# Side-chain swaps in a minibinder against galactosyldiacylglycerol synthase

A tyrosine on a β-strand, surrounded by acidic and small polar side chains, distinguishes this site on a bacterial galactosyldiacylglycerol synthase. Its partner here is a helical minibinder of 82 residues. All structures and binding outcomes below come from computation, not experiment.

Target sequence: MPIHLTDLADGREIGTLTDEQFAFLADRLESEDADDDDYYLNKETLDTFEQQGADPHVVALLRTAMANRAEMDIRWQRVEEDLTAHQA

Starting binder: SSWASLSPREKRIADEFIEAKDYLLELQRKYPDLEANRVMGLARKYRRKLISGEISAEEAERRVRIIREKILALEEYFRRQE

The predicted pose of the binder on its target:
Amino acid sequence: MPIHLTDLADGREIGTLTDEQFAFLADRLESEDADDDDYYLNKETLDTFEQQGADPHVVALLRTAMANRAEMDIRWQRVEEDLTAHQA
Amino acid sequence: SSWASLSPREKRIADEFIEAKDYLLELQRKYPDLEANRVMGLARKYRRKLISGEISAEEAERRVRIIREKILALEEYFRRQE
Repeated sequence: MPIHLTDLADGREIGTLTDEQFAFLADRLESEDADDDDYYLNKETLDTFEQQGADPHVVALLRTAMANRAEMDIRWQRVEEDLTAHQA
Repeated sequence: SSWASLSPREKRIADEFIEAKDYLLELQRKYPDLEANRVMGLARKYRRKLISGEISAEEAERRVRIIREKILALEEYFRRQE
């Protein structure tokens, strides 16, 4: 089930991750609350992910989204596949 | 929803999160092995939630106290390694 990432600064979509790709991030970026759906990232975080063997596509997505900023906050959302509301 | 909507109390609490994050960044400069990302993320998260109205001032005060305690514990741990 895909995981959509968005940038909290402007709501722009960063990309979509598989469950395995997301698990790598979630395991390293733990939230304090089960209801939390956001993470803080900085450039050191991305460097560490790369050194730890993160999927290069995921690192590239996050680096592109962060651009020249030193840090960003992202939001994640697991997308349900039952999306019948758009079937006009 | 916005900084302008915050009471003076809420603005003070929001600034306390920034002060805590800044202190932690200074500690990371002193102790390069100190992993600060999670605690910095928490400080930014709860400051954002306070500004957006997702949490009350009382909840935000509790969270910043917990963050400060985590930072002091990290500092003590690394100080003892000297």

Each design is built on and compared with the best so far, called the reference. Residues belong to the binder unless marked as the target's.

## Y46->F

In this model, Y46->F appears to leave the binder worse at binding the target. The swap removes a hydroxyl from helix 2. Neither design can be placed reliably on the target, so contacts offer no explanation.

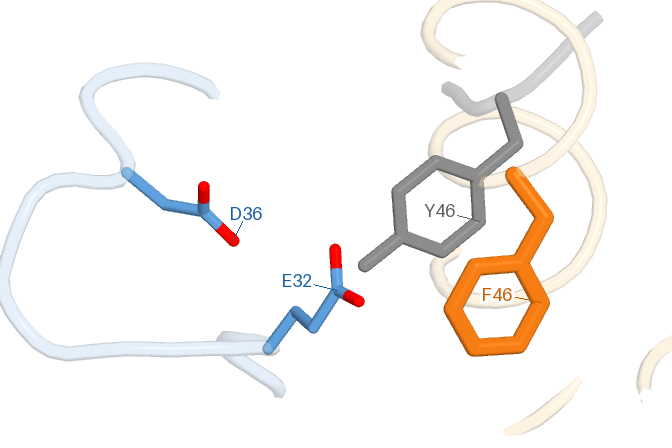
Y46->F near target E32 and D36, with the old side chain gray, the new one orange and target residues blue. Dashes in these pictures mark polar contacts in a single prediction; the text follows the consensus of the predictions, so the two can differ.

## E26->T + R63->Q

The E26->T + R63->Q mutant is predicted to bind far more avidly than the reference, and replaces it. The binder now adopts a defined pose, although neither T26 on helix 1 nor Q63 on helix 3 contacts the target consistently. The benefit may be indirect and cannot be assigned to either swap alone.

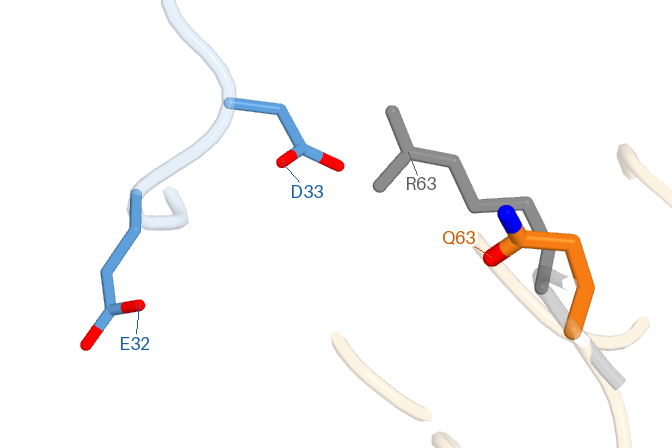
R63->Q near target E32 and D33.

## K21->M + R38->V

With K21->M + R38->V, the target is expected to find the binder a looser partner. In the reference, K21 on helix 1 forms a salt bridge with target E71, while R38 on helix 2 lies against target L29, E30 and S31, hydrogen-bonding to the serine. Nonpolar side chains can supply neither polar interaction, and the pose becomes uncertain.

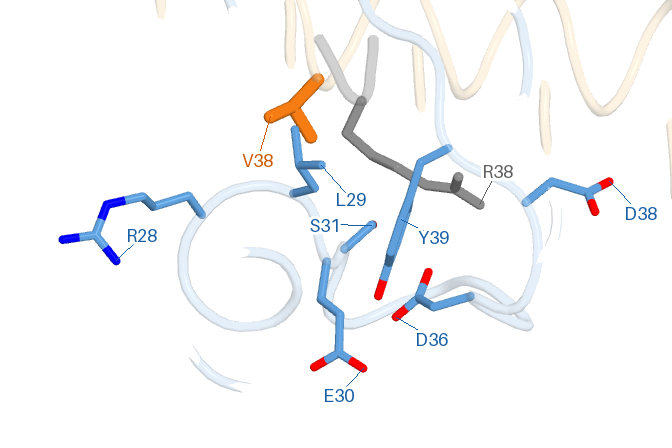
R38->V with target R28 to S31, D36, D38 and Y39.

## K21->R

Engineered into the reference, K21->R greatly loosens predicted binding. Arginine keeps the charge that pairs with target E71, yet no reliable pose emerges, suggesting that lysine's size or shape also matters.

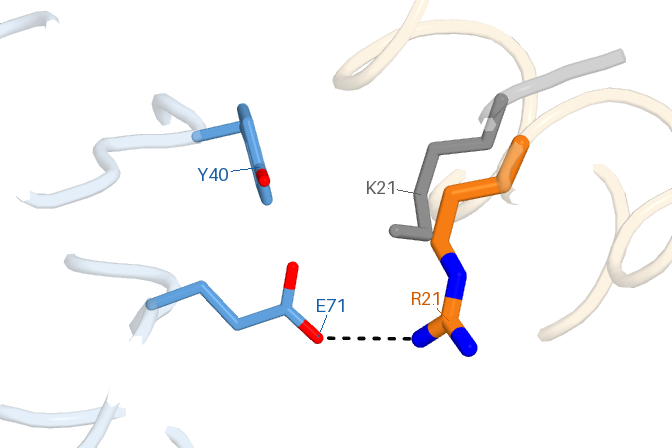
K21->R beside target Y40 and E71.

## Q28->R + R29->H

Q28->R + R29->H renders the modelled binder far less potent at binding the target. On helix 1, Q28 hydrogen-bonds to target N42 and T45, and both original residues rest against target E44, with which R29 pairs its charge. The variant has no dependable pose. Moving the arginine one position probably replaces neither the amide nor the original salt bridge.

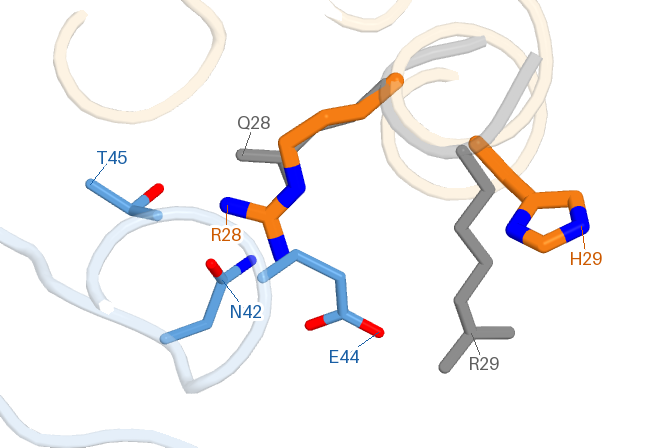
Q28->R + R29->H laid onto the reference pose, with target N42, E44 and T45.

## T26->F

In this model, T26->F appears to weaken binding. Neither residue engages the target steadily, but the ring may disturb its neighbours: Q28 loses its hydrogen bond to target T45, and R29 its packing against target E44. L42 also replaces R38 in packing against target S31.

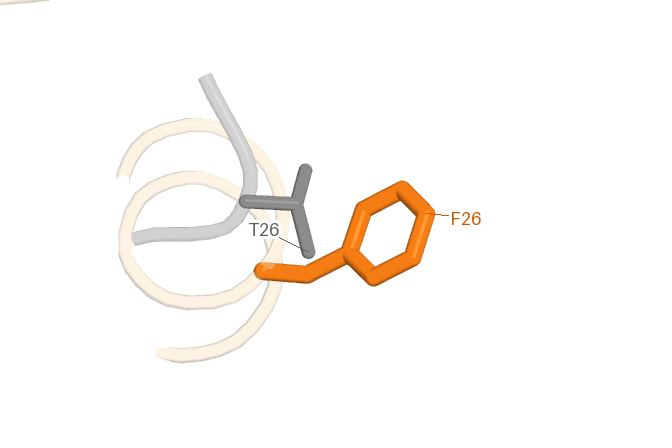
T26->F, with no target residue near enough to draw.

## R38->N

The R38->N mutant is expected to bind less avidly than the reference, and its placement is uncertain. Asparagine can form hydrogen bonds, but may be too short to lie along target L29, E30 and S31 as arginine does.

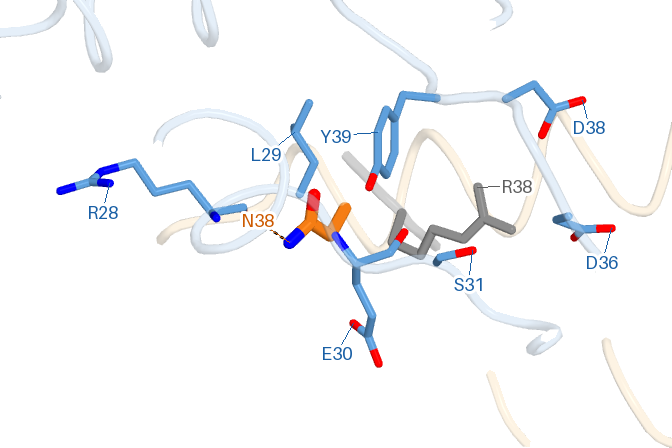
R38->N with target R28 to S31, D36, D38 and Y39.

## R48->H

If R48->H is introduced, the target is predicted to find the binder an essentially unchanged partner. This helix 2 position loses its salt bridge to target D73 and gains no lasting contact, so that bridge seems dispensable here. The reference keeps R48.

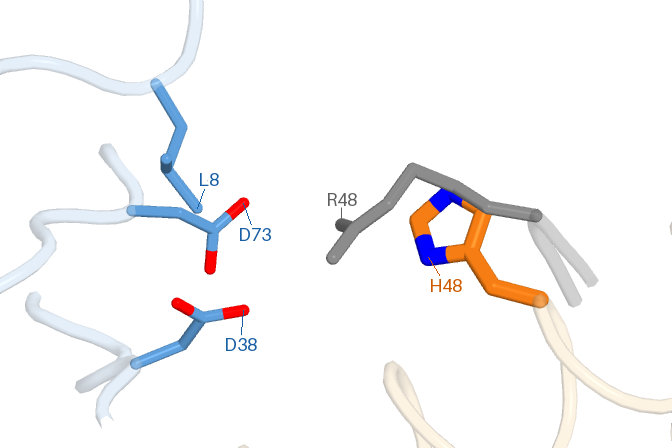
R48->H near target L8, D38 and D73.

## K21->V

The K21->V swap sharply loosens computed binding. Short, uncharged valine cannot pair with target E71, and the pose is unresolved. Together with the methionine and arginine designs, this suggests a need for both lysine's charge and its slender reach.

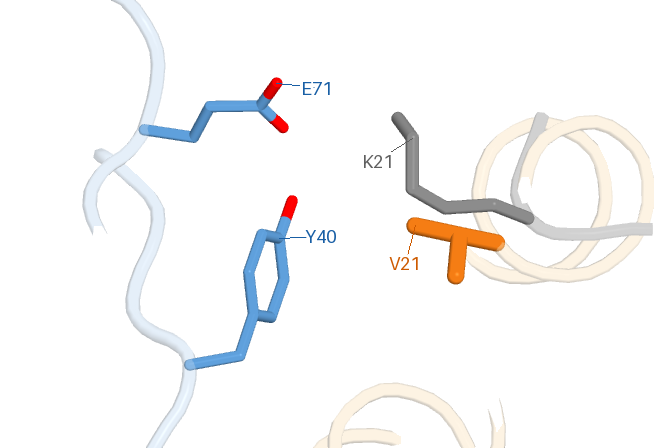
K21->V beside target Y40 and E71.

## N37->W + R38->S

N37->W + R38->S is predicted to render the binder far less potent. N37, on helix 2, nestles among target L29, Y40 and T45, hydrogen-bonding to the tyrosine's backbone and to the threonine. Tryptophan may crowd this space while serine lacks the reach of R38, but no trustworthy pose is available to show either effect.

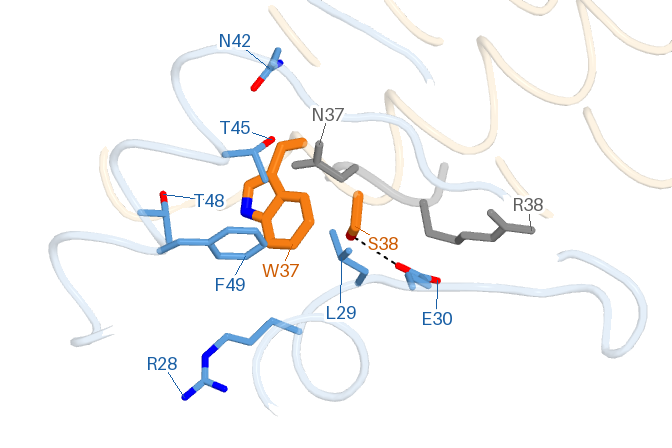
N37->W + R38->S with target R28 to E30, N42, T45, T48 and F49.

## Q28->N + N37->Y

In this model, Q28->N + N37->Y leaves a poorer binder. One methylene shorter, N28 loses the contacts with target N42, E44 and T45. Y37 trades the asparagine's hydrogen bonds for bonds to target T48 and the backbone of target E44, and L34 meets target R28. These gains apparently do not offset the losses.

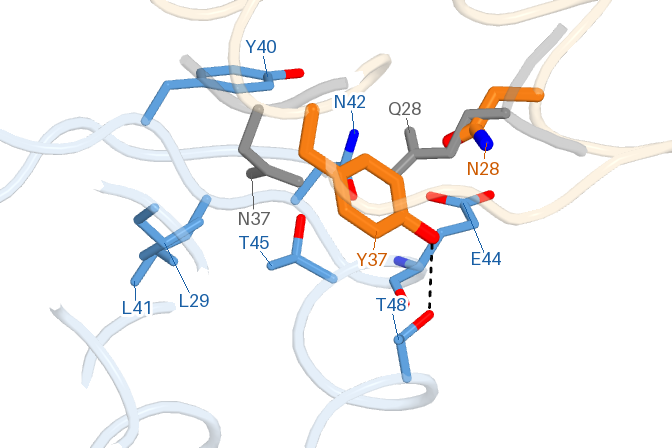
Q28->N + N37->Y with target L29, Y40 to N42, E44, T45 and T48.

## P32->G

The P32->G mutant is predicted to bind far more avidly, and becomes the reference. Either loop residue only grazes target T48, but nearby L34 now settles against target R28 and T48, while N37 loses contact with target L29. Glycine's backbone freedom plausibly lets the start of helix 2 seat better.

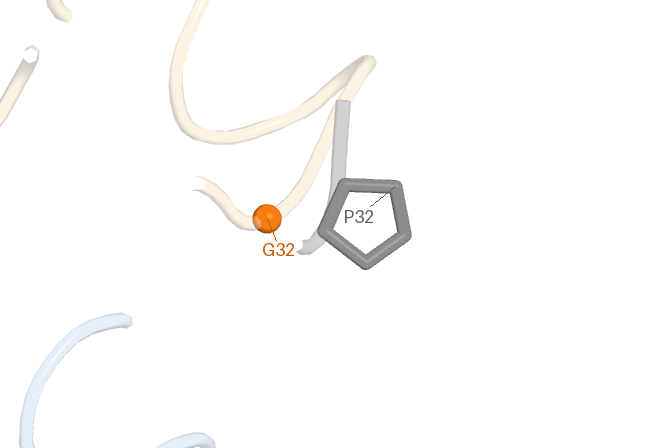
P32->G, with no target residue within drawing range.

## R38->Y

Given R38->Y, the target is expected to find the binder a looser partner. Tyrosine touches and hydrogen-bonds to target S31, but gives up arginine's contact with target L29 and bond to the backbone of target R28. L42 and K70 also disengage from target D33. Arginine's long, flexible chain again seems the better fit.

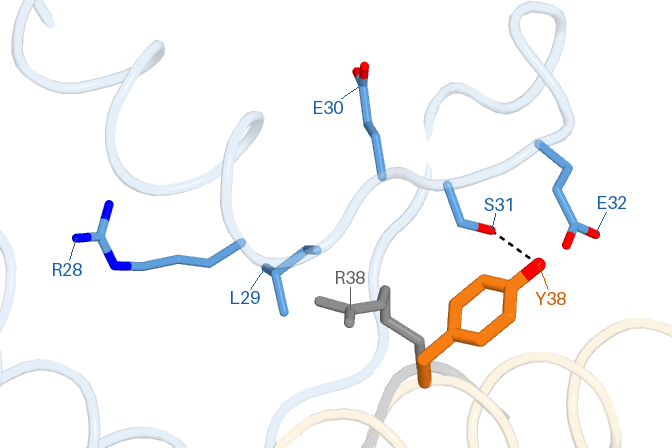
R38->Y along target R28 to E32.

## K45->I

Engineered into the reference, K45->I greatly loosens modelled binding. From helix 2, lysine forms salt bridges with target D36 and D38, whereas isoleucine merely brushes target A34 and D38. This acidic patch probably needs a countercharge.

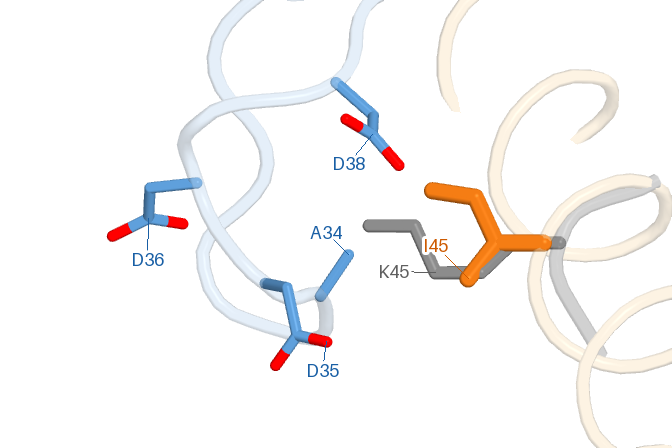
K45->I near target A34, D35, D36 and D38.

## M40->Q

M40->Q renders the binder more potent in the prediction and is carried forward. On helix 2, glutamine keeps methionine's packing against target Y40 and adds a hydrogen bond to it, as does K21. These polar partners for the tyrosine seem to outweigh a lost salt bridge between K49 and target D36.

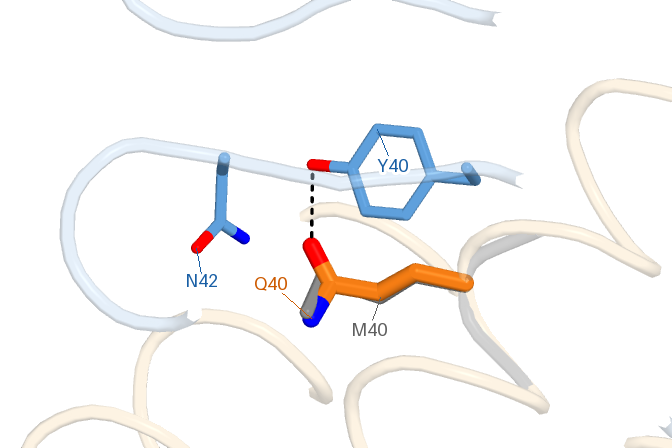
M40->Q beside target Y40 and N42.

## N37->K

In this model, N37->K appears to leave the binder much worse at binding. Lysine retains the bond to the backbone of target Y40 but not that to target T45, and R38 loses its hold on target R28 and L29. Despite some new contacts elsewhere, the longer chain seems to unsettle this cluster.

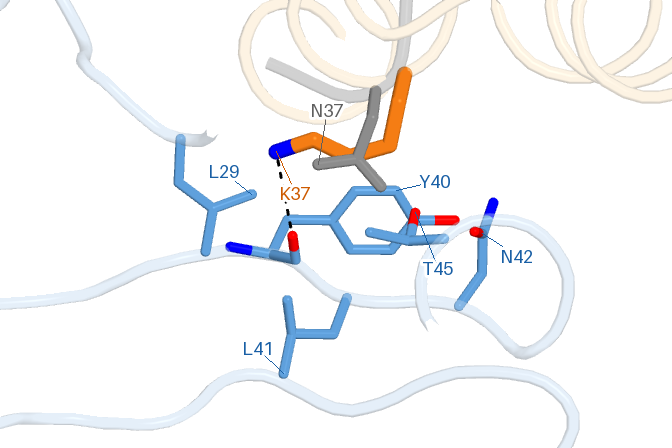
N37->K among target L29, Y40 to N42 and T45.

## P8->R + Q40->M

The P8->R + Q40->M mutant is expected to bind less avidly than the reference. Position 8 on helix 1 makes no persistent contact either way. Positions 40 and 21 lose their hydrogen bonds to target Y40, and K45 its bridge to target D38. The reversion probably contributes, since M40->Q helps on its own.

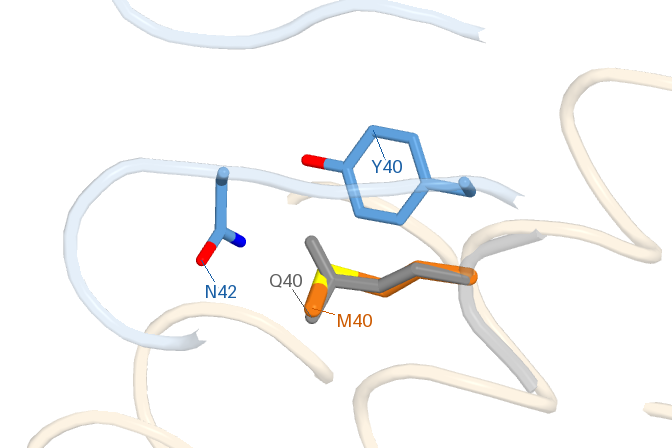
Q40->M beside target Y40 and N42.

## N37->R

If N37->R is introduced, the target is predicted to find the binder a looser partner. As with lysine, the hydrogen bond to target T45 disappears and R38 releases target R28 and L29. R48 also loses its bridge to target D38. Every replacement tried is larger than asparagine, suggesting that a compact amide suits this space.

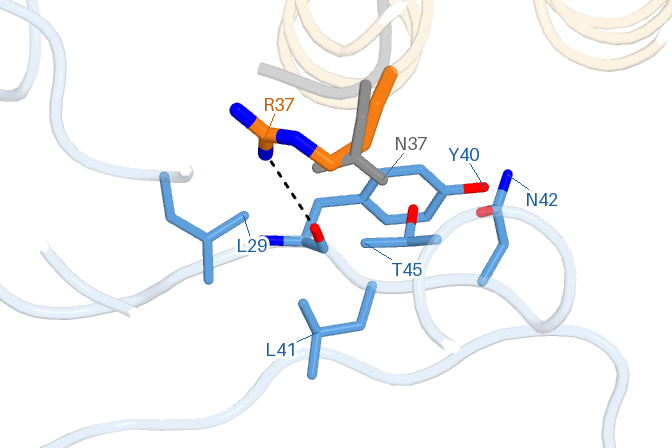
N37->R among target L29, Y40 to N42 and T45.

## L25->I + Q40->L

Together, L25->I + Q40->L greatly loosen computed binding. Position 25 on helix 1 only skims the target in either form. L40 still leans on target Y40 but cannot hydrogen-bond to it, and K21 loses both its bond and its packing there. This fits a preference for glutamine, though I25 may share responsibility.

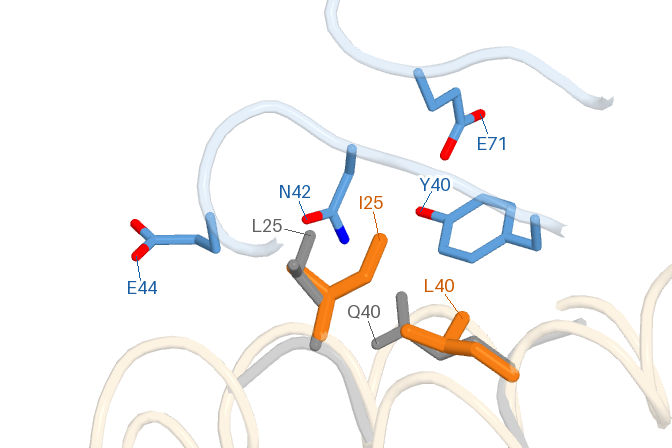
L25->I + Q40->L with target Y40, N42, E44 and E71.

## E26->T + P32->G + M40->Q + R63->Q

The best design overall carries these four swaps. It has a confidently modelled interface and is predicted to bind far better than the start.

Final binder: SSWASLSPREKRIADEFIEAKDYLLTLQRKYGDLEANRVQGLARKYRRKLISGEISAEEAERQVRIIREKILALEEYFRRQE

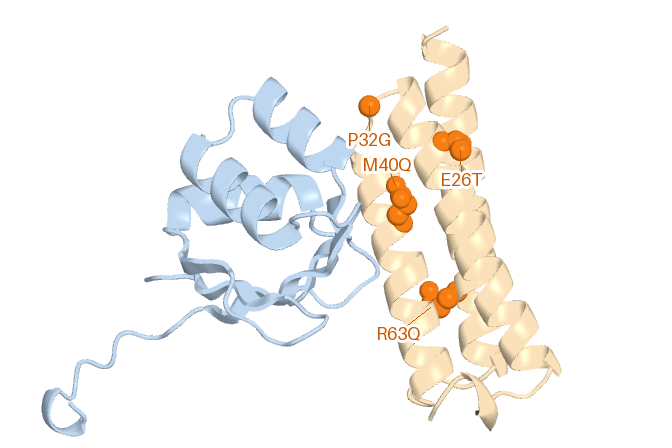
The final complex, with the target pale blue, the binder pale orange and side chains that differ from the start as orange spheres.

The predictions favor closely fitted polar side chains around target Y40. K21 and Q40 hydrogen-bond to it, with K21 also pairing with target E71. Compact N37 links the tyrosine's backbone to target T45, Q28 reaches target N42 and T45, and R38 extends along target R28 to E30.

They also favor positive charge facing the acidic surroundings, most clearly K45, which now pairs with target D35 and D38. R29, R44, R48, K49 and K70 add salt bridges, although only R48 is tested alone, and it tolerates histidine. A flexible glycine at 32 appears to help L34 pack, while T26 and Q63 help as a pair without steady contact.

The swaps to avoid, by these predictions, are larger residues at 37, nonpolar ones at 21, 40 or 45, phenylalanine at 26, and shorter or aromatic ones at 38. Even conserving charge can be costly, as arginine at 21 shows.